# Redesigning a minibinder, one variant at a time

Our target is a DUF2007 domain-containing protein from Aquicella.

Here is its sequence: MEKIFSSQDITLVSFYQAMLEDNGIASIIKNYYLSGGVGDLPANACVPELWVLDDNQAQAARELLRGKTGAPWQCDCGEQMAAQFSQCWKCGRVREK

And here is the minibinder we start from: QINILDFAKKLIRAAKKNKDKPRKELERIIIKLVRELIKILKKAGEISPAMVELLRKFGELAFDFYAPDADDNN

Modelled complex:
Amino acid sequence: MEKIFSSQDITLVSFYQAMLEDNGIASIIKNYYLSGGVGDLPANACVPELWVLDDNQAQAARELLRGKTGAPWQCDCGEQMAAQFSQCWKCGRVREK
Amino acid sequence: QINILDFAKKLIRAAKKNKDKPRKELERIIIKLVRELIKILKKAGEISPAMVELLRKFGELAFDFYAPDADDNN
């Protein structure tokens, strides 16, 4: 098995796992419990890790998680939106051309 | 009281169910779900800046992962 992602935010790691499983890529989370809100532990000691069970699927898994790129835009309300959205999710205003 | 992982799964299912729809329609569905959850968390007093950022990230990933390409033609 091969590690493809890690984050201090267990919920983000779990979200990525759900995406992989939904696309037929089996995965596990290591260090799941150790980072789940324990106060004084060093942040870099045990970070939740997402592992793909089949090494042959690891690159495909990384490609699935990479997402799209593009310049973010800022709505008049001050909300910064990712490039893939045309509508502000705070105020509902449509992106101006 | 509110399970963020259940919301994440709901968001993924909604994006997958609607992946054959026009890109703008999928965008509206995702934005609506994220906004509704943020509103619920604010009413429950369970919202923080980190939580808002996480929910926005979930919306971005689900949309980006399932949305059809925006490139129609030039």

Every structure and binding outcome that follows is a computed prediction, with no experiment behind it.

## 1. Ala8Gly/Ala62Thr

Our first change to the binder, Ala8Gly/Ala62Thr, is predicted to enhance affinity and becomes the running best. Position 8, on helix 1, only grazes target Phe15 before and after. On helix 3, Thr62 keeps a similarly light touch on Phe15 and adds one on target Met19.

Elsewhere, binder Leu5 settles against target Phe15 and binder Arg56 against target Gln80, while binder Phe58 leaves target Leu12. The benefit may therefore come from how the helices sit.

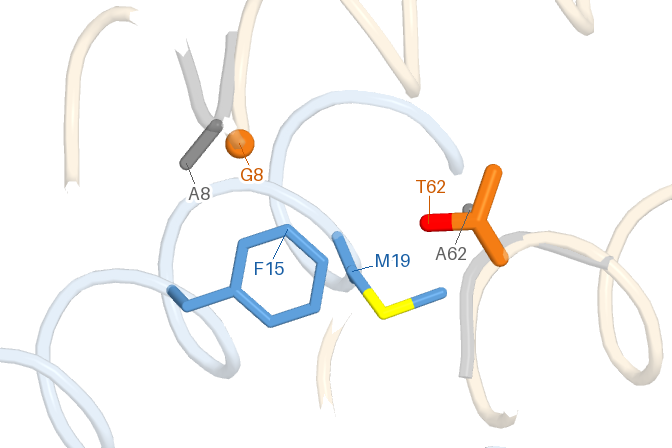
Ala8Gly/Ala62Thr near target Phe15 and Met19, with old side chains gray, new ones orange and target residues blue. In every panel, a dashed line is a polar contact in that particular model; the text follows the consensus of the predictions, so the two can differ.

## 2. Phe58Trp/Phe63Ser

According to the model, Phe58Trp/Phe63Ser probably lowers affinity sharply. In the running best, these helix 3 rings cover different patches: Phe58 lies against target Phe15, and Phe63 against target Gln84 and Phe85. With one ring enlarged and the other removed, the binder cannot be placed reliably. Either mutation could be responsible.

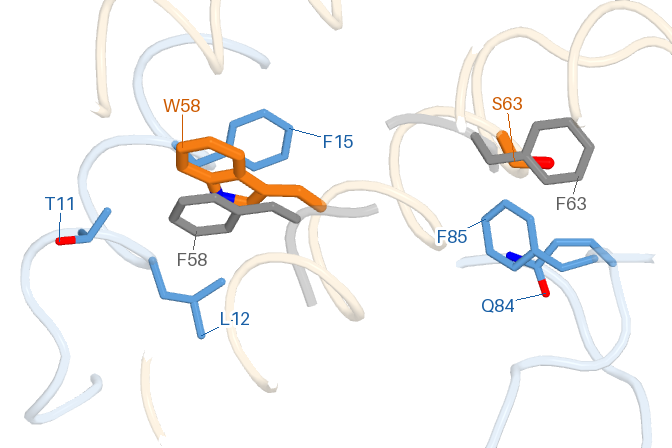
Phe58Trp/Phe63Ser with target Thr11, Leu12, Phe15, Gln84 and Phe85.

## 3. Ile12Tyr/Val34Phe/Glu60Gln

Compare Ile12Tyr/Val34Phe/Glu60Gln with the running best, and the prediction comes back worse. Binder Ile12 sits against Phe15, Ala18, Met19 and Asp22 on a target helix. Tyrosine loses Met19, and nearby binder Lys16 stops packing against Asp22. Binder Phe34 keeps target Trp89, and binder Gln60 adds target Gln84. That makes a poorly fitting ring at position 12 a suspect, though we cannot isolate it.

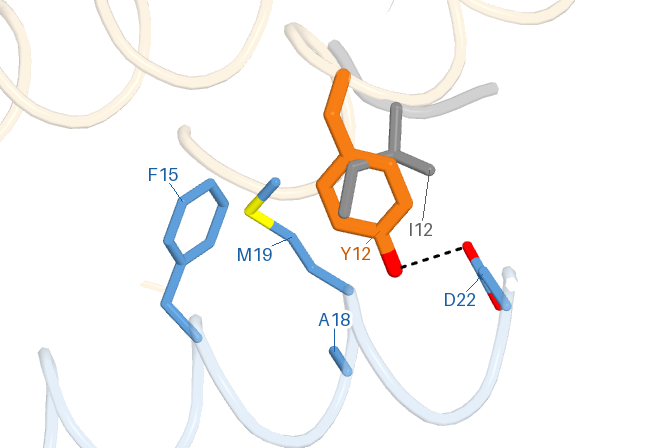
Ile12Tyr with target Phe15, Ala18, Met19 and Asp22.

## 4. Ile4Ser/Arg56Ile/Glu60Phe

The prediction places Ile4Ser/Arg56Ile/Glu60Phe below the running best. There is no dependable pose, so consider what we give up. Binder Arg56 forms a salt bridge with target Glu79 and a hydrogen bond to the backbone of target Gln80, and an isoleucine side chain can do neither. We also shrink the residue resting on target Thr11 and put a bulky ring where glutamate meets target Ala82.

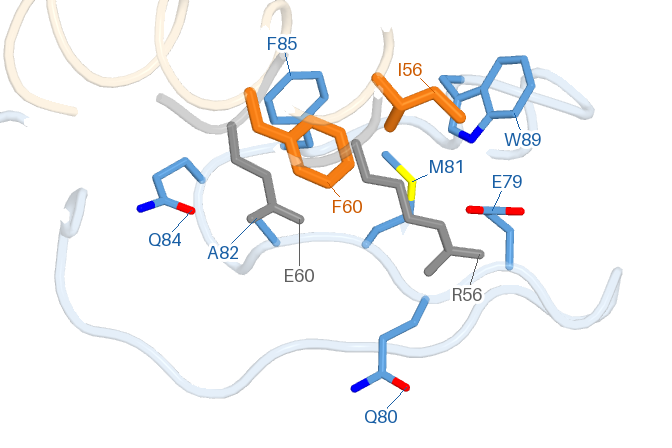
Arg56Ile/Glu60Phe with target residues including Glu79, Gln80, Ala82 and Trp89.

## 5. Glu27Ile/Ile31Phe/Arg56His

Swap in Glu27Ile/Ile31Phe/Arg56His and we expect a weaker binder. In the running best, Glu27 on helix 2 hydrogen-bonds to target Ser86 and to the backbone of Ser86 and Gln87, while binder Ile31 lies along the same loop. Isoleucine at 27 cannot supply those bonds, and histidine at 56 is a short, mostly neutral partner for target Glu79. The modelled pose is uncertain, so we learn little about Phe31 itself.

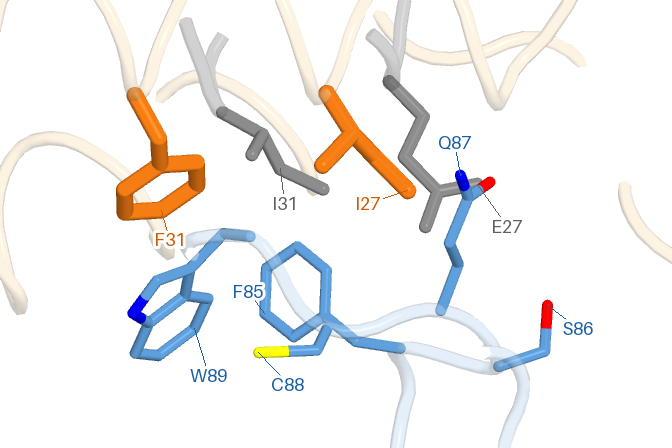
Glu27Ile/Ile31Phe with the target stretch from Phe85 to Trp89.

## 6. Leu55Ser/Gly59Tyr

Relative to the running best, Leu55Ser/Gly59Tyr weakens the predicted association. Both original helix 3 residues only skim the target. Ser55 gives up a faint contact with target Trp89, while Tyr59 reaches target Phe85. Around them, binder Ile38 replaces Val34 against Trp89, and packing on target Thr11 and Gln80 is lost. One new aromatic contact apparently does not pay for the other changes.

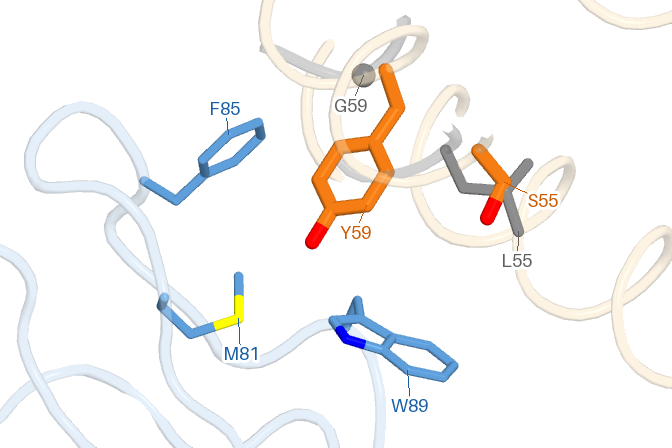
Leu55Ser/Gly59Tyr with target Met81, Phe85 and Trp89.

## 7. Ile31Phe/Val34Met/Phe65Val

In the modelled complex, Ile31Phe/Val34Met/Phe65Val is an affinity-enhancing change, and we carry it forward. Look at binder position 31. Isoleucine touches target Phe85, Gln87 and Trp89; phenylalanine keeps these and extends to Met81 and Cys88. A broad ring plausibly fills this loop better.

It cannot take sole credit, though. Met34 loses steady contact as binder Ile38 picks up Trp89. The smaller Val65 keeps target Met19 and Leu64 but releases target Asn23, which now hydrogen-bonds to binder Tyr66. That tyrosine also gains packing against Met19.

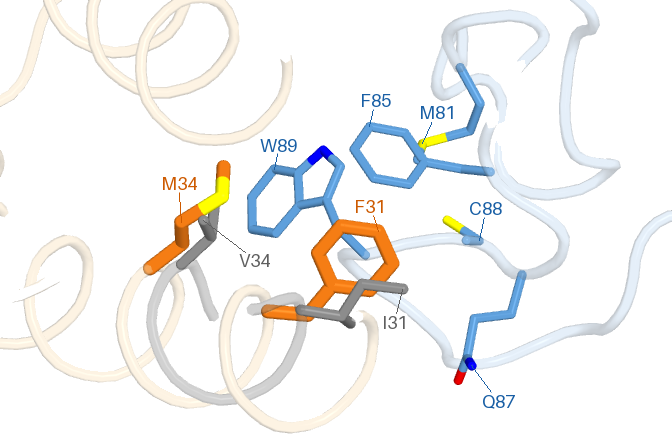
Ile31Phe/Val34Met with target Met81, Phe85, Gln87, Cys88 and Trp89.

## 8. Lys16Phe/Phe58Tyr/Phe63Asp

The model says Lys16Phe/Phe58Tyr/Phe63Asp probably costs a great deal of affinity. No trustworthy pose emerges, but the old contacts suggest why. We remove binder Lys16's salt bridge to target Asp22, add a hydroxyl beside the hydrophobic target residues Leu12 and Phe15, and replace the ring against target Gln84 and Phe85 with a charge.

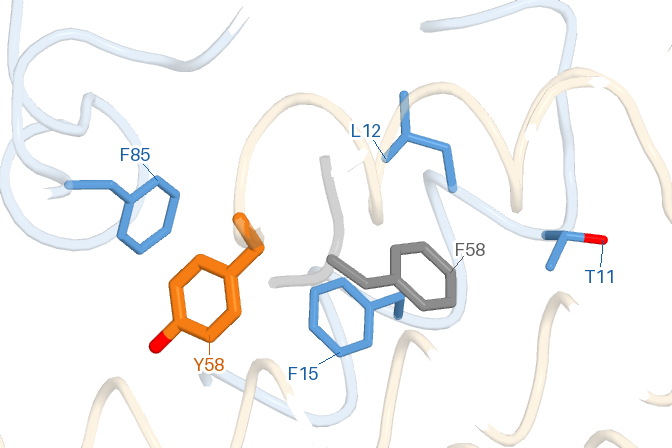
Phe58Tyr, with the variant laid onto the earlier design's pose, beside target Thr11, Leu12, Phe15 and Phe85.

## 9. Ile12Leu/Arg23Glu

With the running best as our reference, Ile12Leu/Arg23Glu is computed to be worse. Binder Leu12 retains target Phe15, Ala18 and Met19 but loses Asp22, and binder Leu61 slips off target Met19 and Leu65. Side-chain branching may matter here, since leucine is about as hydrophobic as isoleucine. The charge reversal at binder position 23 could also contribute, although both residues there only brush target Gln84.

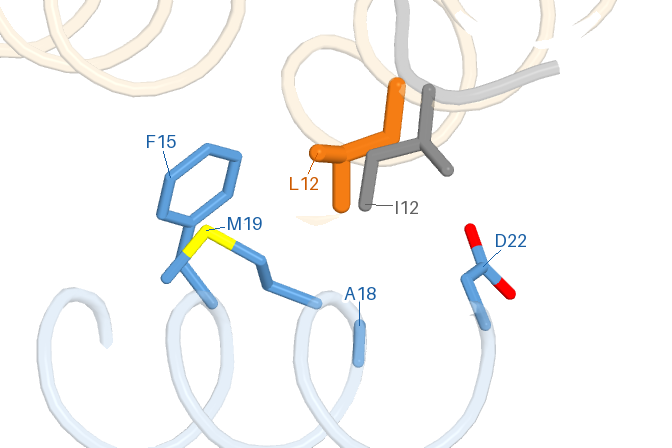
Ile12Leu with target Phe15, Ala18, Met19 and Asp22.

## 10. Ile4Gln/Thr62Ile

Ile4Gln/Thr62Ile lands far below the running best in predicted binding. Locally, both mutations look attractive: Gln4 trades packing for a hydrogen bond to target Thr11, and Ile62 makes fuller contact with target Met19. But binder Ile12 loses target Phe15 and Met19, and binder Lys9 loses target Ala18. The new contacts may come at the expense of seating helix 1.

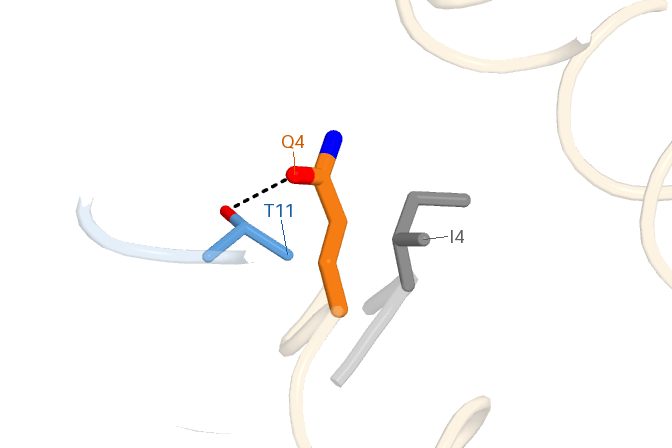
Ile4Gln with target Thr11.

## 11. Ile47Leu/Ala50Val/Phe58Trp

Put in Ile47Leu/Ala50Val/Phe58Trp and the binder ends up weaker in the model. Positions 47 and 50 have no lasting contact with the target in either form. Trp58 keeps target Phe15 and exchanges target Leu12 for Thr11, while binder Leu5 and Leu61 both come off Phe15. The larger ring may crowd its neighbors, though the other mutations could act through the binder's fold.

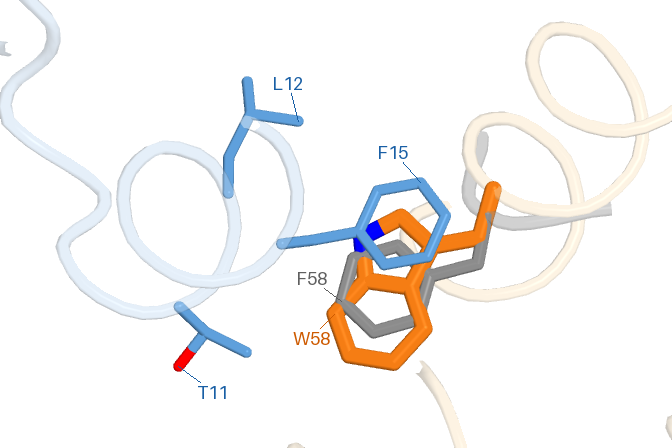
Phe58Trp with target Thr11, Leu12 and Phe15.

## 12. Gly59Ala

Against the running best, Gly59Ala strengthens the computed association, so we keep it. Here we can credit a single mutation. Alanine, like glycine, only grazes target Phe85, and the added packing is elsewhere, between binder Lys16 and target Asp22. Alanine favors helical structure, so a reasonable inference is that it steadies helix 3 while adding little bulk.

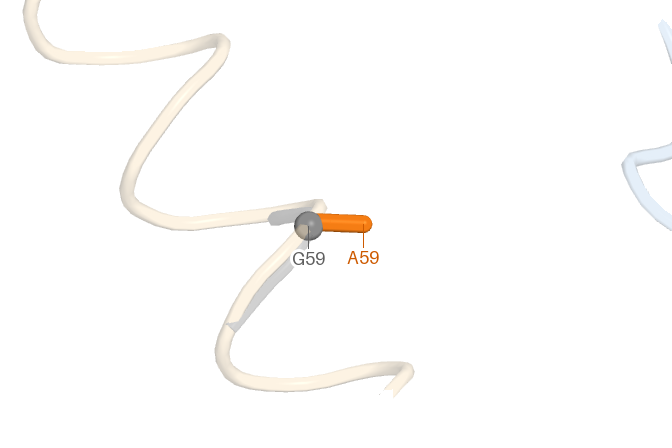
Gly59Ala, with no target residue near enough to draw.

## 13. Gln1Asn/Leu61Val/Asp71Asn

The Gln1Asn/Leu61Val/Asp71Asn variant is predicted to enhance affinity and takes over as the running best. Positions 1 and 71 lie in binder loops without a regular target partner. On helix 3, Val61 keeps target Phe15 and Tyr16 but gives up leucine's reach to target Met19 and Leu65. The contacts alone do not explain this improvement.

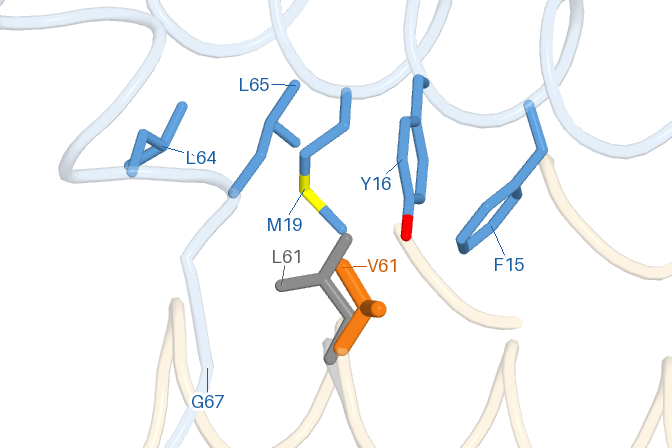
Leu61Val with target residues including Phe15, Tyr16, Met19 and Leu65.

## 14. Phe31Trp/Lys57Arg/Glu60Asp/Tyr66Trp

By the model's account, Phe31Trp/Lys57Arg/Glu60Asp/Tyr66Trp probably lowers affinity by a wide margin. Of the whole target patch that binder Phe31 covers, tryptophan retains only Trp89. Binder Trp66 rests against target Asn23 but loses tyrosine's hydrogen bonds to target Asp22 and Asn23, along with its packing on Met19.

There are gains: binder Arg57 meets target Leu12, and binder Asp60 hydrogen-bonds to target Gln84. They seem insufficient to offset the poorer fit of the larger rings.

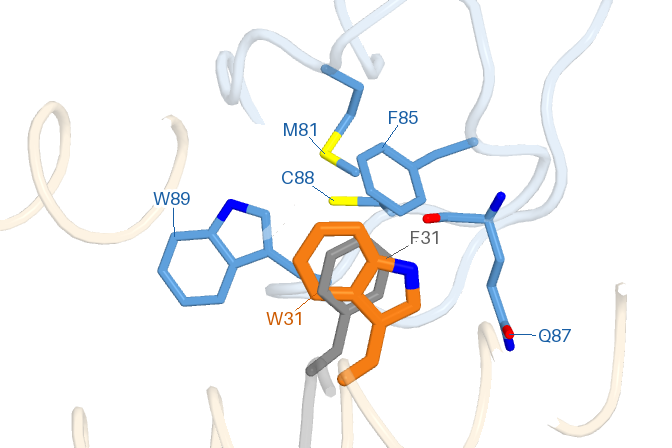
Phe31Trp with target Met81, Phe85, Gln87, Cys88 and Trp89.

## 15. Asn3His/Phe31Leu

Set Asn3His/Phe31Leu beside the running best, and predicted binding is worse. Position 3, in a binder loop, makes no consistent contact either way. Leu31 keeps target Phe85, Gln87 and Trp89 but loses Met81 and Cys88, exactly the residues phenylalanine gained over isoleucine. A backbone hydrogen bond between binder Lys24 and target Gln87 also goes. This supports the idea that the loop suits phenylalanine's size and flat shape.

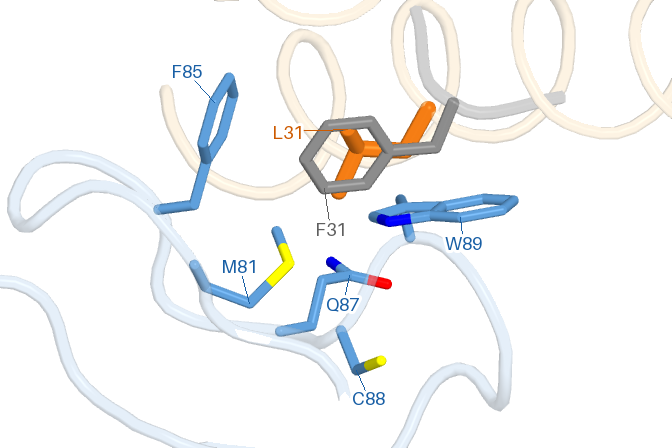
Phe31Leu with target Met81, Phe85, Gln87, Cys88 and Trp89.

## 16. Asp72Ala

The prediction puts Asp72Ala about level with the running best, and we keep the aspartate. This position is in the binder's tail, where neither side chain holds on to the target, so its charge seems to matter little.

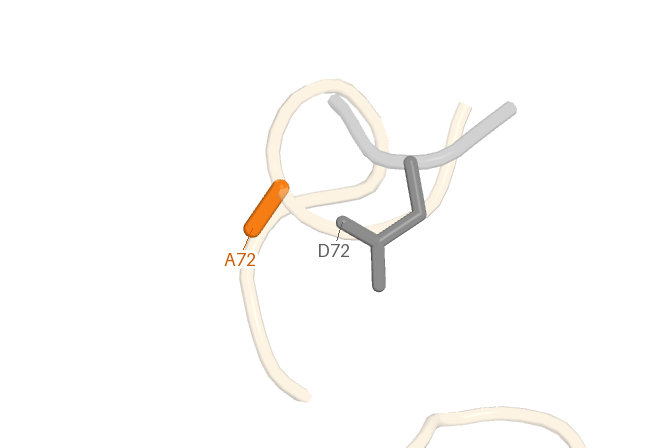
Asp72Ala, with the old binder laid onto the new pose and no target residue near enough to draw.

## 17. Ile4Trp/Ile12Ala/Glu27Gln/Phe63Val

Introduce Ile4Trp/Ile12Ala/Glu27Gln/Phe63Val and we get a much weaker binder in the prediction. The model cannot settle on a pose, so we reason from the running best. Ala12 offers less surface to the target helix, and Val63 less to target Gln84 and Phe85. Gln27 turns an acceptor oxygen into a donor group beside target Ser86 and Gln87, while Trp4 adds bulk at target Thr11. Any of these could hurt.

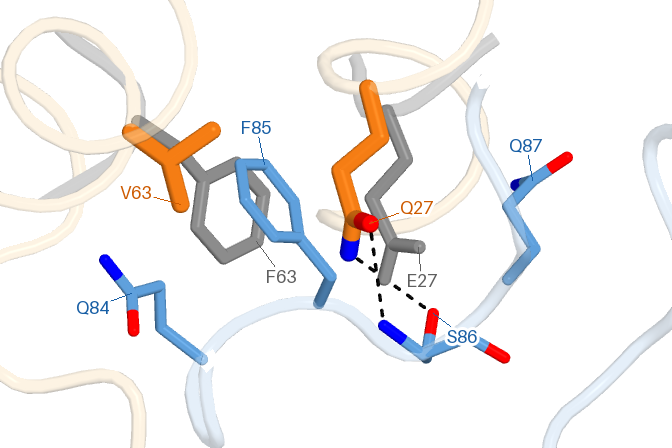
Glu27Gln/Phe63Val with target Gln84, Phe85, Ser86 and Gln87.

## 18. Ile38Thr/Ile40Glu/Arg56Lys/Asp69Pro

Relative to the running best, Ile38Thr/Ile40Glu/Arg56Lys/Asp69Pro strengthens the modelled association, and we adopt all four mutations. Binder Lys56 preserves the salt bridge to target Glu79 and the hydrogen bond to the backbone of target Gln80, and adds packing against target Trp89. Binder Thr38 stays against that same tryptophan.

Lysine is the most visible candidate for the gain. Binder positions 40 and 69 have no persistent target contact, but we cannot exclude indirect effects.

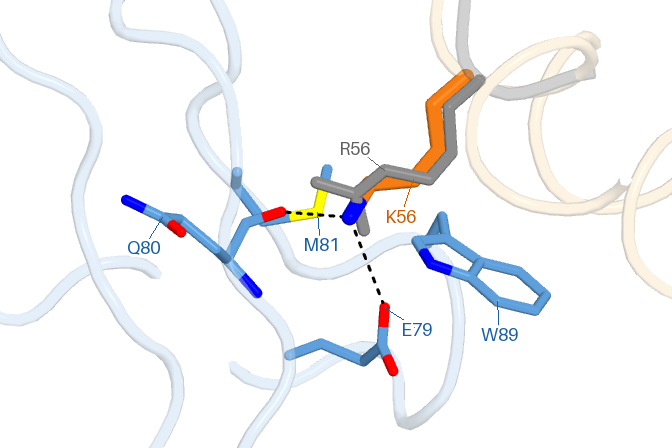
Arg56Lys with target Glu79, Gln80, Met81 and Trp89.

## 19. Ile12Gly/Glu27Asp/Ala59Tyr

In the predicted complex, Ile12Gly/Glu27Asp/Ala59Tyr is a strongly affinity-reducing change. Binder Gly12 leaves only a faint touch on target Met19 where isoleucine covers a broad patch. The shorter Asp27 still hydrogen-bonds to target Ser86 but loses the bonds to the loop's backbone. Tyr59 gains packing on target Gln84 and Phe85, yet the salt bridge from binder Lys16 to target Asp22 disappears. The binder appears to loosen its hold on both helix and loop.

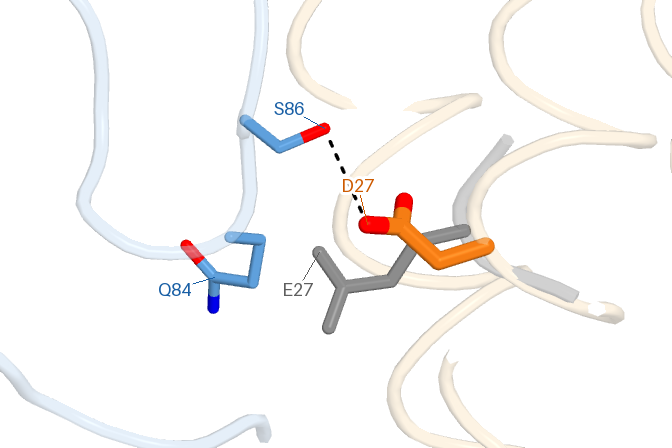
Glu27Asp, with the old binder laid onto the new pose, beside target Gln84 and Ser86.

## What this target wants

Our best design overall is variant 18, which also carries the mutations from variants 1, 7, 12 and 13. It is predicted to bind far better than the starting design, and its interface is modelled with confidence.

Here is its sequence: NINILDFGKKLIRAAKKNKDKPRKELERIIFKLMRELTKELKKAGEISPAMVELLKKFAEVTFDVYAPPANDNN

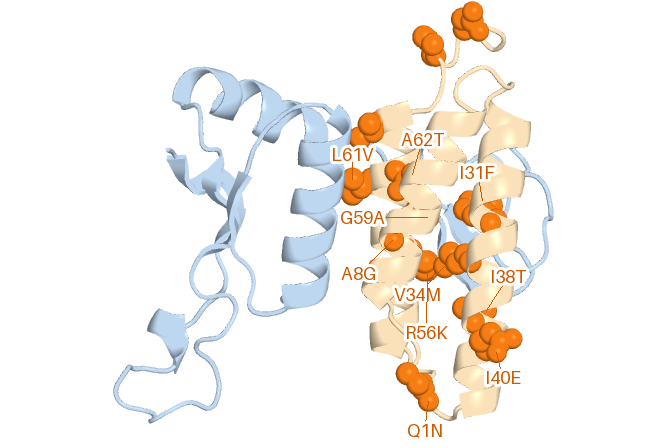
The whole final complex, with the target pale blue, the binder pale orange and side chains that differ from the start as orange spheres.

So what do the predictions favor, remembering that most mutations come in groups? Along the target helix bearing Phe15 and Met19, they favor closely fitted hydrophobic binder residues: Ile4, Ile12 and Phe58, with valines at 61 and 65, and Gly8 paired with Thr62. Binder Lys16 supplies a charge for target Asp22, and binder Tyr66 hydrogen-bonds to target Asp22 and Asn23.

Along the target stretch from Glu79 to Trp89, they favor a binder with glutamate at 27 to reach the backbone, phenylalanines at 31 and 63 to cover the loop, and a long, positive side chain at 56. Alanine is preferred to glycine at 59.

The predictions disfavor variants that replace binder Ile12, Glu27 or Phe63, remove the charge at 56, enlarge the rings at 31, 58 or 66, or put tyrosine at 59 or isoleucine at 62. Several of these gain a local contact while losing others, and the favored designs keep both target surfaces engaged at once.